# Editing a minibinder against a Rhodanobacteraceae STAS domain-containing protein

Target sequence: MATADIVNGLPDGTDRRAAERVLRAIGESYGLKPEILRLDDPFSALGAIDSWSLGRGQEALEKWLKDNGVLHLKSPPRTIRDLITFVLSS

Starting binder: MSLREKILVLIKKGRKIANKLKDPKERIASDKLLQNVELAASARMALKAALDGANYINGIPSPDLKDFKKLAKVLVKTVKAYVKEVDNQ

Folding the sequences together gives this model.
Amino acid sequence: MATADIVNGLPDGTDRRAAERVLRAIGESYGLKPEILRLDDPFSALGAIDSWSLGRGQEALEKWLKDNGVLHLKSPPRTIRDLITFVLSS
Amino acid sequence: MSLREKILVLIKKGRKIANKLKDPKERIASDKLLQNVELAASARMALKAALDGANYINGIPSPDLKDFKKLAKVLVKTVKAYVKEVDNQ
């Protein structure tokens, strides 16, 4: 599924280009193509084969978020939708 | 058609099937297998990861994986043949 089609599931008025950038960062952090992700996928599913890659993905994503000015994530988001929504409201 | 070209055709087909899977763990594991097969066609170290991924997927009792399991069986056989062909050159 194209990344533009994936982010169309976000509310009208959402900055779709910014949402796509976050989606691509999630994919890159976990070593996954962003086109395979879905908004309601839990982050726990992103290490489906092994838990080691899940921890590395989380660390890489936290670094990306910090580097892009997202500083005060109080609790880990459960789904990809939750993270994108948090980043865009920051 | 060369073995490499057949692998690329199977990967393209596999992505279409994997993108339709509703369960996120099945969808992501299937895509990861395809990524590892794609990498194995250019680096031998990824062959073990692709075989491990195929074994993992084969062990999931999901009817939704039927078409992907069929494709993965052919894909793994083809990748093994390609790696053997390359090793003999």
């Amino acid at each position: 599924m194209a990344t533009a089609d994936i982010v169309n599931g976000l509310p009208d008025g959402t900055d779709r280009r910014a949402a796509e950038r976050v989606l691509r960062a999630i994919g890159e952090s976990y070593g996954l193509k962003p086109e395979i992700l879905r908004l309601d996928d839990p982050f726990s599913a992103l290490g489906a084969i092994d838990s080691w890659s899940l921890g590395r993905g989380q660390e890489a994503l936290e670094k990306w978020l910090k580097d892009n000015g997202v500083l005060h994530l109080k609790s880990p988001p459960r789904t990809i939708r939750d993270l994108i929504t948090f980043v865009l409201s920051s | 058609m060369s073995l490499r070209e057949k692998i690329l055709v199977l990967i393209k087909k596999g992505r279409k099937i994997a993108n339709k899977l509703k369960d996120p763990k099945e969808r992501i594991a299937s895509d990861k297998l395809l990524q590892n097969v794609e990498l194995a066609a250019s680096a031998r170290m990824a062959l073990k990861a692709a075989l491990d991924g195929a074994n993992y997927i084969n062990g999931i009792p999901s009817p939704d994986l039927k078409d992907f399991k069929k494709l993965a069986k052919v894909l793994v056989k083809t990748v093994k043949a390609y790696v053997k062909e390359v090793d003999n050159q």

Nothing here was measured; all structures and effects on binding were predicted.

## p.Ile28Lys/p.Asp31Glu

With p.Ile28Lys/p.Asp31Glu introduced, predicted affinity fell, and no reliable pose emerged. In the starting binder's second helix, Ile28 had nestled against target Leu32, Ala45 and Leu46, and Asp31 against target Ile36. Forcing a charged lysine into that hydrophobic patch was a plausible cost.

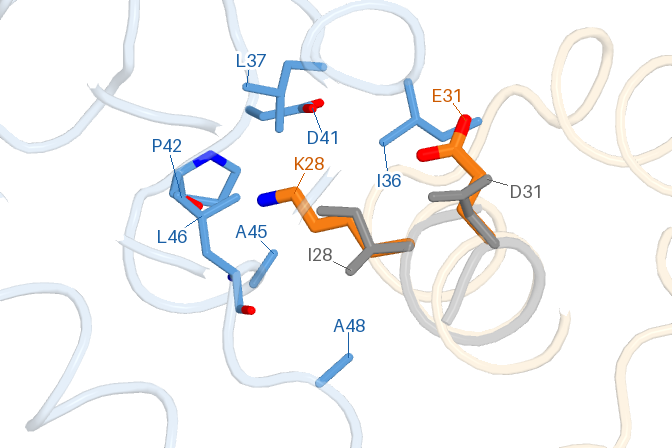
p.Ile28Lys/p.Asp31Glu overlaid on the earlier pose near target Ile36, Ala45 and Leu46, with old side chains gray, new ones orange and target residues blue. Dashes in these pictures mark polar contacts in a single prediction; a bond that most other predictions lack is treated as absent in the text.

## p.Lys25Phe

The edit p.Lys25Phe was expected to weaken the complex. Binder Lys25 had rested on target Ala45, whereas phenylalanine left the binder without a dependable placement. A rigid ring may have fitted there less easily than a flexible polar chain.

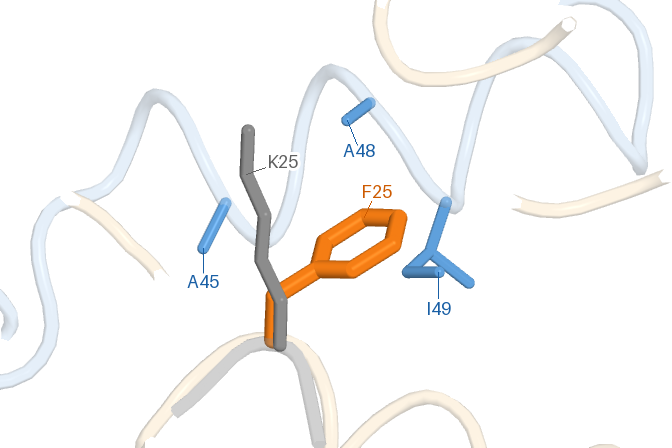
p.Lys25Phe beside target Ala45, Ala48 and Ile49.

## p.Lys25Glu/p.Asp31Leu

Introducing p.Lys25Glu/p.Asp31Leu raised predicted binding greatly, making this variant the current lead. Binder Glu25 reached target Ala48 as well as Ala45, and Leu31 offered target Ile36 a hydrocarbon partner in place of a carboxylate. Binder Gln35 gained a hydrogen bond to the backbone of target Lys33, though a few contacts elsewhere lapsed. Both edits were carried forward, their contributions unseparated.

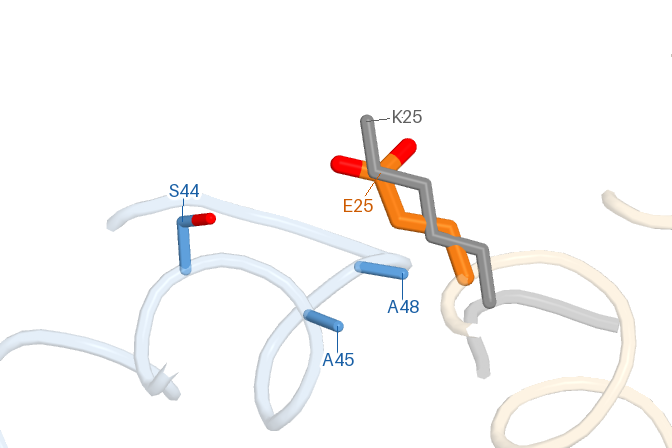
p.Lys25Glu beside target Ser44, Ala45 and Ala48.

## p.Pro24Phe/p.Ile28Thr

With p.Pro24Phe/p.Ile28Thr, computed affinity dropped far below the current lead's, and the pose became uncertain. Binder Pro24 had sat against target Pro42, and Ile28 against target Leu32, Asp41 and Ala45. Losing proline's backbone restraint could have hurt, as could a smaller, polar residue at 28.

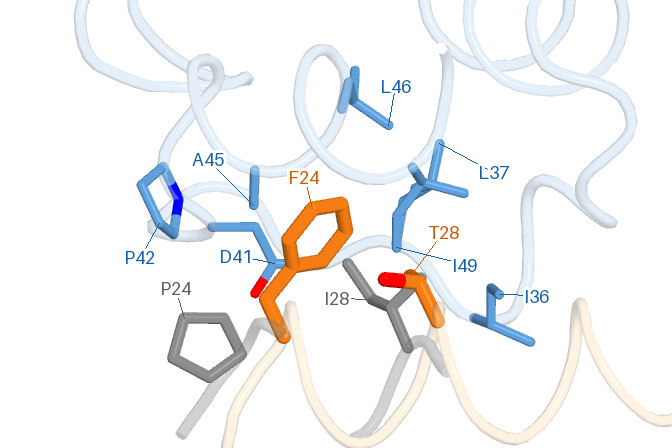
p.Pro24Phe/p.Ile28Thr near target Asp41, Pro42 and Ala45.

## p.Ile28Met

The edit p.Ile28Met was predicted to loosen the complex. Methionine still touched target Leu32 and Ala45 but traded Asp41 for Ile36, while binder Glu25 lost target Ala48. Hydrophobicity alone seemed insufficient, so isoleucine's compact, branched shape probably mattered.

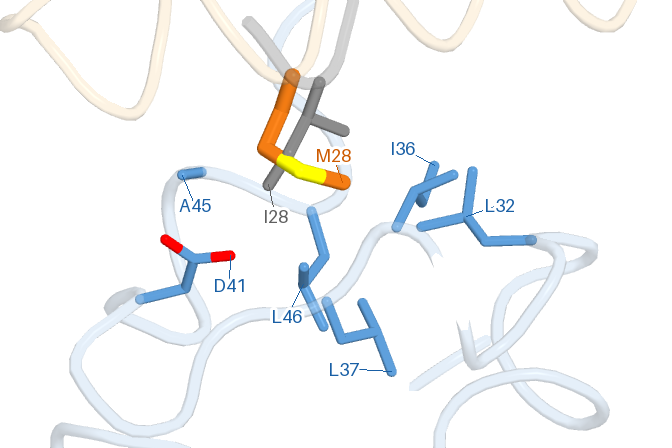
p.Ile28Met among target Leu32, Ile36, Asp41 and Ala45.

## p.Leu31His/p.Gln35Glu

Introducing p.Leu31His/p.Gln35Glu lowered modelled binding. Binder His31 still met target Ile36, but Glu35 gave up glutamine's hydrogen bonds to the backbone of target Gly31 and Lys33. Unlike an amide, a charged carboxylate cannot donate to backbone carbonyls, which may explain that loss. The salt bridge from binder Glu38 to target Lys33 also went.

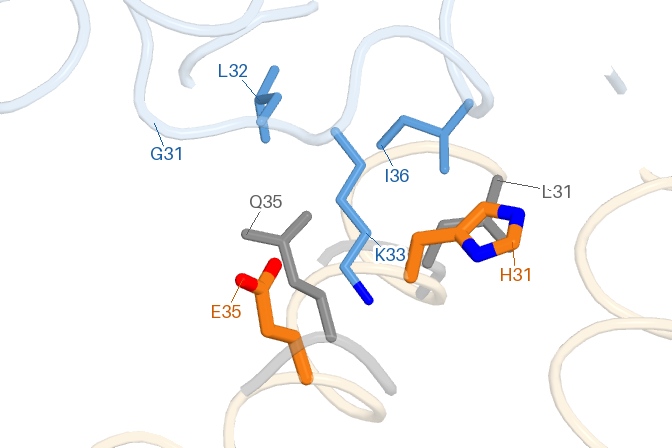
p.Leu31His/p.Gln35Glu near target Gly31, Lys33 and Ile36.

## p.Pro24Ile/p.Glu25Leu

With p.Pro24Ile/p.Glu25Leu in place, predicted affinity fell sharply, and no trustworthy pose remained. These binder positions had covered target Pro42, Ala45 and Ala48. Larger or greasier side chains apparently did not suit this stretch, although either edit could have been responsible.

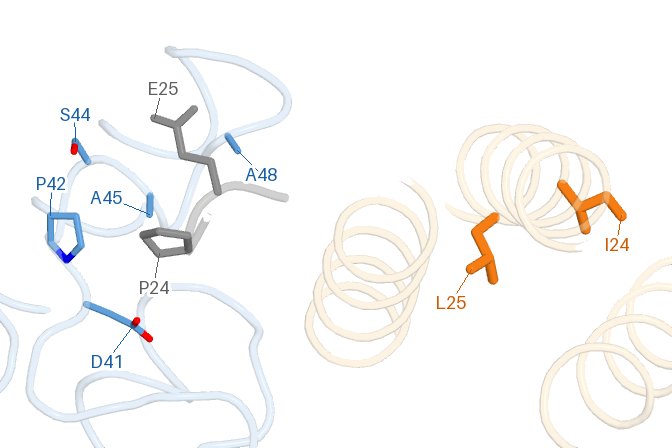
p.Pro24Ile/p.Glu25Leu superposed on the earlier pose near target Pro42, Ala45 and Ala48.

## p.Leu31Phe/p.Met45Lys

The pair p.Leu31Phe/p.Met45Lys was expected to strengthen the complex and became the current lead. Binder Phe31 lay on target Ile36 as leucine had, while position 45, in the third helix, made no lasting target contact with either side chain. Binder Asn19 regained a hydrogen bond to target Arg38, but other contacts disappeared, leaving the source of the gain unclear.

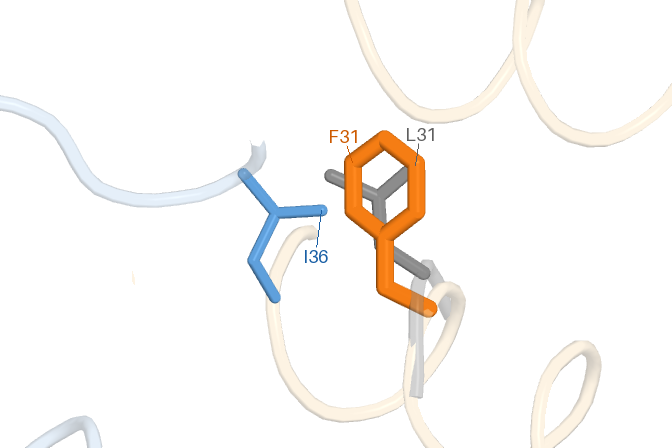
p.Leu31Phe beside target Ile36.

## p.Val76Ile

Introducing p.Val76Ile reduced predicted binding. Neither side chain at this site in the binder's fourth helix engaged the target consistently, so the contacts offered no explanation.

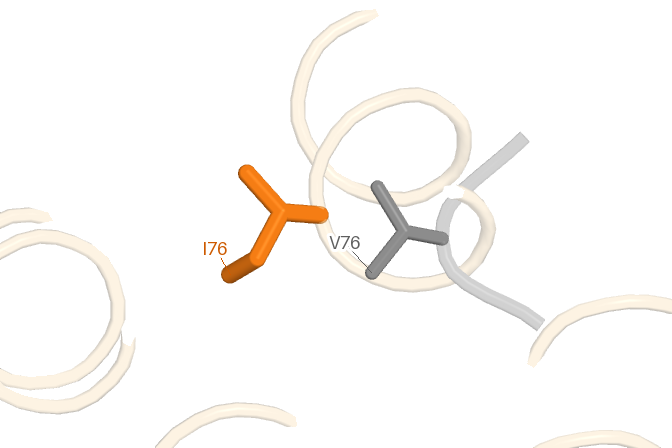
p.Val76Ile, with no target residue near enough to draw.

## p.Arg27Tyr/p.Gln35His/p.Glu38Gln

With p.Arg27Tyr/p.Gln35His/p.Glu38Gln, modelled affinity plunged, and the binder could not be placed with confidence. Binder Arg27 had formed a salt bridge with target Asp41 and a hydrogen bond to the backbone of target Ile36. Binder Gln35 had bonded to target Gly31's backbone, and Glu38 had paired with target Lys33. Removing both charge pairs together probably contributed.

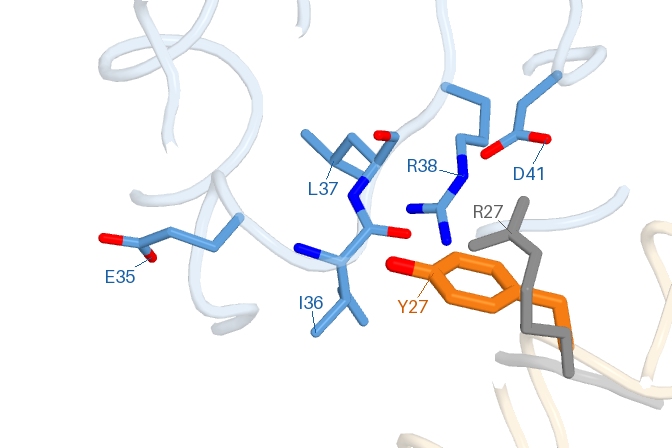
p.Arg27Tyr laid onto the earlier pose near target Ile36, Arg38 and Asp41.

## p.Phe31Leu/p.Pro63Lys

The pair p.Phe31Leu/p.Pro63Lys was predicted to weaken the complex. Binder Leu31 kept the contact with target Ile36, and position 63, in the fourth helix, had no stable target partner before or after. Binder Ile28 and Tyr56 even gained contacts, so the interface did not account for the decline.

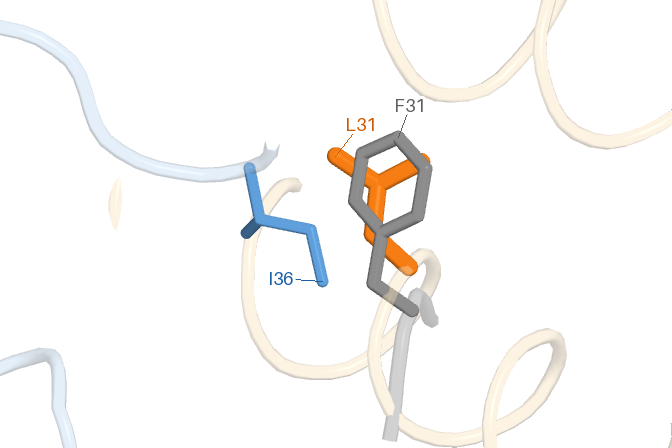
p.Phe31Leu next to target Ile36.

## p.Val9Lys/p.Ala43Pro/p.Gly59Lys

Introducing p.Val9Lys/p.Ala43Pro/p.Gly59Lys improved computed binding, and all three edits passed into the current lead. None of these sites, in the binder's first and third helices, held a persistent target contact before or after. An indirect effect through the fold or surface charge was conceivable.

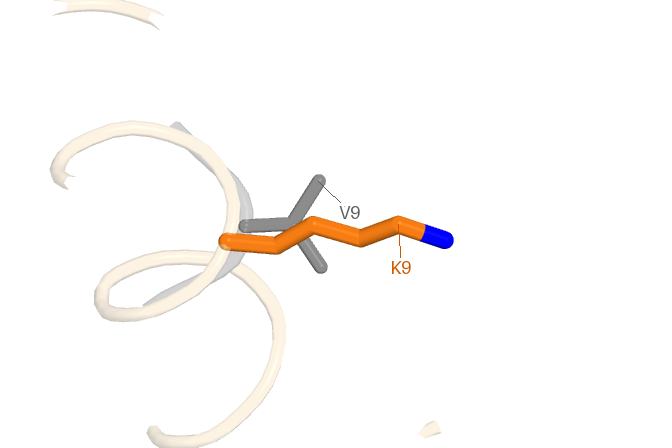
p.Val9Lys, with no target residue within drawing distance.

## p.Pro24Tyr/p.Ala29Met

With p.Pro24Tyr/p.Ala29Met introduced, predicted affinity fell steeply. Binder Tyr24 added target Asp41 to proline's contact with Pro42, and Met29 pressed on target Ala48, Ile49 and Trp52, where alanine had only grazed the first two. Binder Tyr56, however, lost target Ile49. The extra bulk may have disturbed how the helices sat.

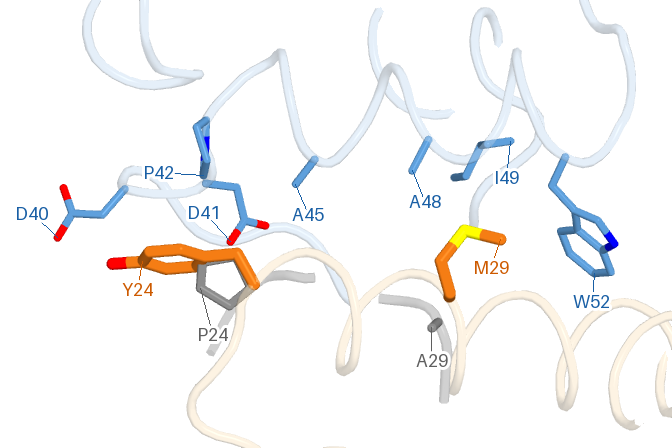
p.Pro24Tyr/p.Ala29Met near target Asp41, Pro42, Ala48, Ile49 and Trp52.

## p.Leu33Met/p.Gln35Arg

The pair p.Leu33Met/p.Gln35Arg was expected to leave the complex about as strong, and the current lead stood. Binder Met33 only brushed target Ile49, like leucine. Binder Arg35 kept the hydrogen bond to target Gly31's backbone but lost that to Lys33, and binder Glu38 lost its salt bridge. New contacts, including a hydrogen bond from binder Lys32 to target Leu46's backbone, may have compensated.

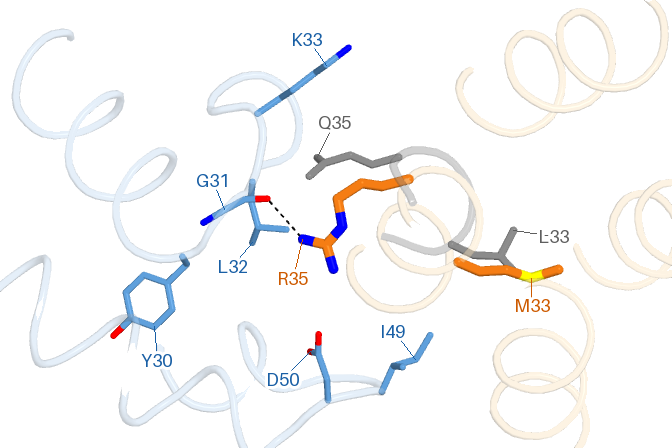
p.Leu33Met/p.Gln35Arg near target Gly31, Lys33 and Ile49.

## p.Phe31Leu

Introducing p.Phe31Leu alone raised predicted binding, and this variant became the current lead. Leucine stayed on target Ile36, while binder Ile28 picked up target Asp41 and binder Leu39 picked up target Lys33. The smaller side chain perhaps let the helix settle closer. In hindsight, this suggested that p.Met45Lys had driven the earlier gain and p.Pro63Lys the earlier loss, although the backgrounds differed.

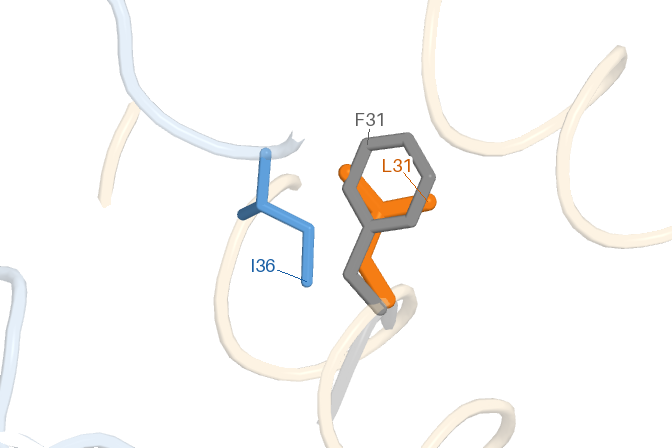
p.Phe31Leu against target Ile36.

## p.Ile28Phe/p.Glu38Lys

With p.Ile28Phe/p.Glu38Lys, computed affinity dropped heavily. Binder Phe28 kept isoleucine's partners and added target Ile36, Leu37, Leu46 and Ile49, yet binder Lys32 and Leu39 lost their packing on target Ile49 and Lys33, respectively. Binder Lys38 abandoned the salt bridge to target Lys33. Crowding by the ring, repulsion between the lysines, or both could have outweighed the added contacts.

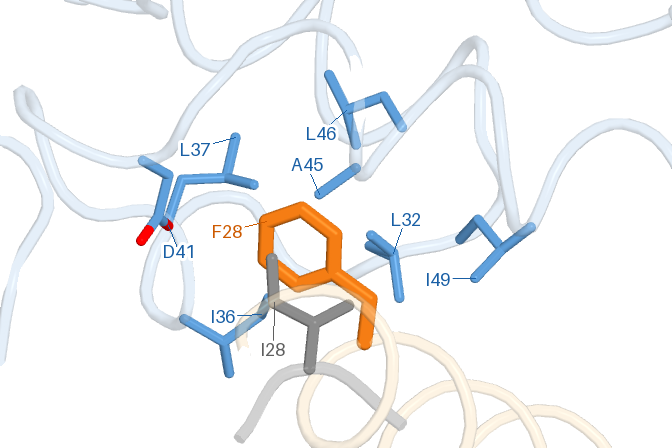
p.Ile28Phe among target Leu32, Ile36, Leu37, Leu46 and Ile49.

## The final design

The best design carried p.Val9Lys/p.Lys25Glu/p.Asp31Leu/p.Ala43Pro/p.Met45Lys/p.Gly59Lys. It was predicted to bind far better than the start, with a confidently modelled interface.

Final binder: MSLREKILKLIKKGRKIANKLKDPEERIASLKLLQNVELAASPRKALKAALDGANYINKIPSPDLKDFKKLAKVLVKTVKAYVKEVDNQ

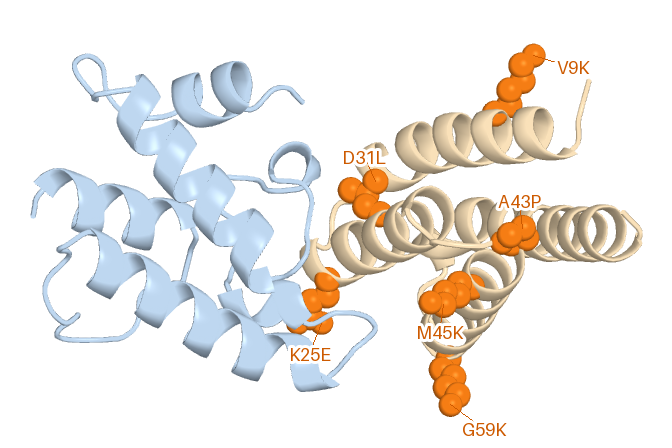
The final complex, with the target pale blue, the binder pale orange and side chains differing from the start as orange spheres.

## What the target wanted

The binder's second helix carried most of the interface. The predictions favored moderately sized aliphatic residues at its centre: Ile28 against target Leu32, Asp41 and Ala45, and Leu31 against target Ile36. The best design also set Pro24 on target Pro42, Glu25 on target Ala45, and Lys32 and Tyr56 on target Ile49.

Around these, the predictions favored keeping complementary polar groups: binder Arg27 for target Asp41, Glu38 for target Lys33, Asn19 for target Arg38, and hydrogen-bond donors at binder positions 32 and 35 for the target's loop backbone around Gly31. Edits at 27, 35 and 38 always came in combination, so their individual weights remained uncertain.

The predictions argued against replacing binder Ile28, putting large residues at 24 or hydrophobic ones at 25, and removing both salt bridges. Extra contacts from bulky side chains were no guarantee of better predicted binding.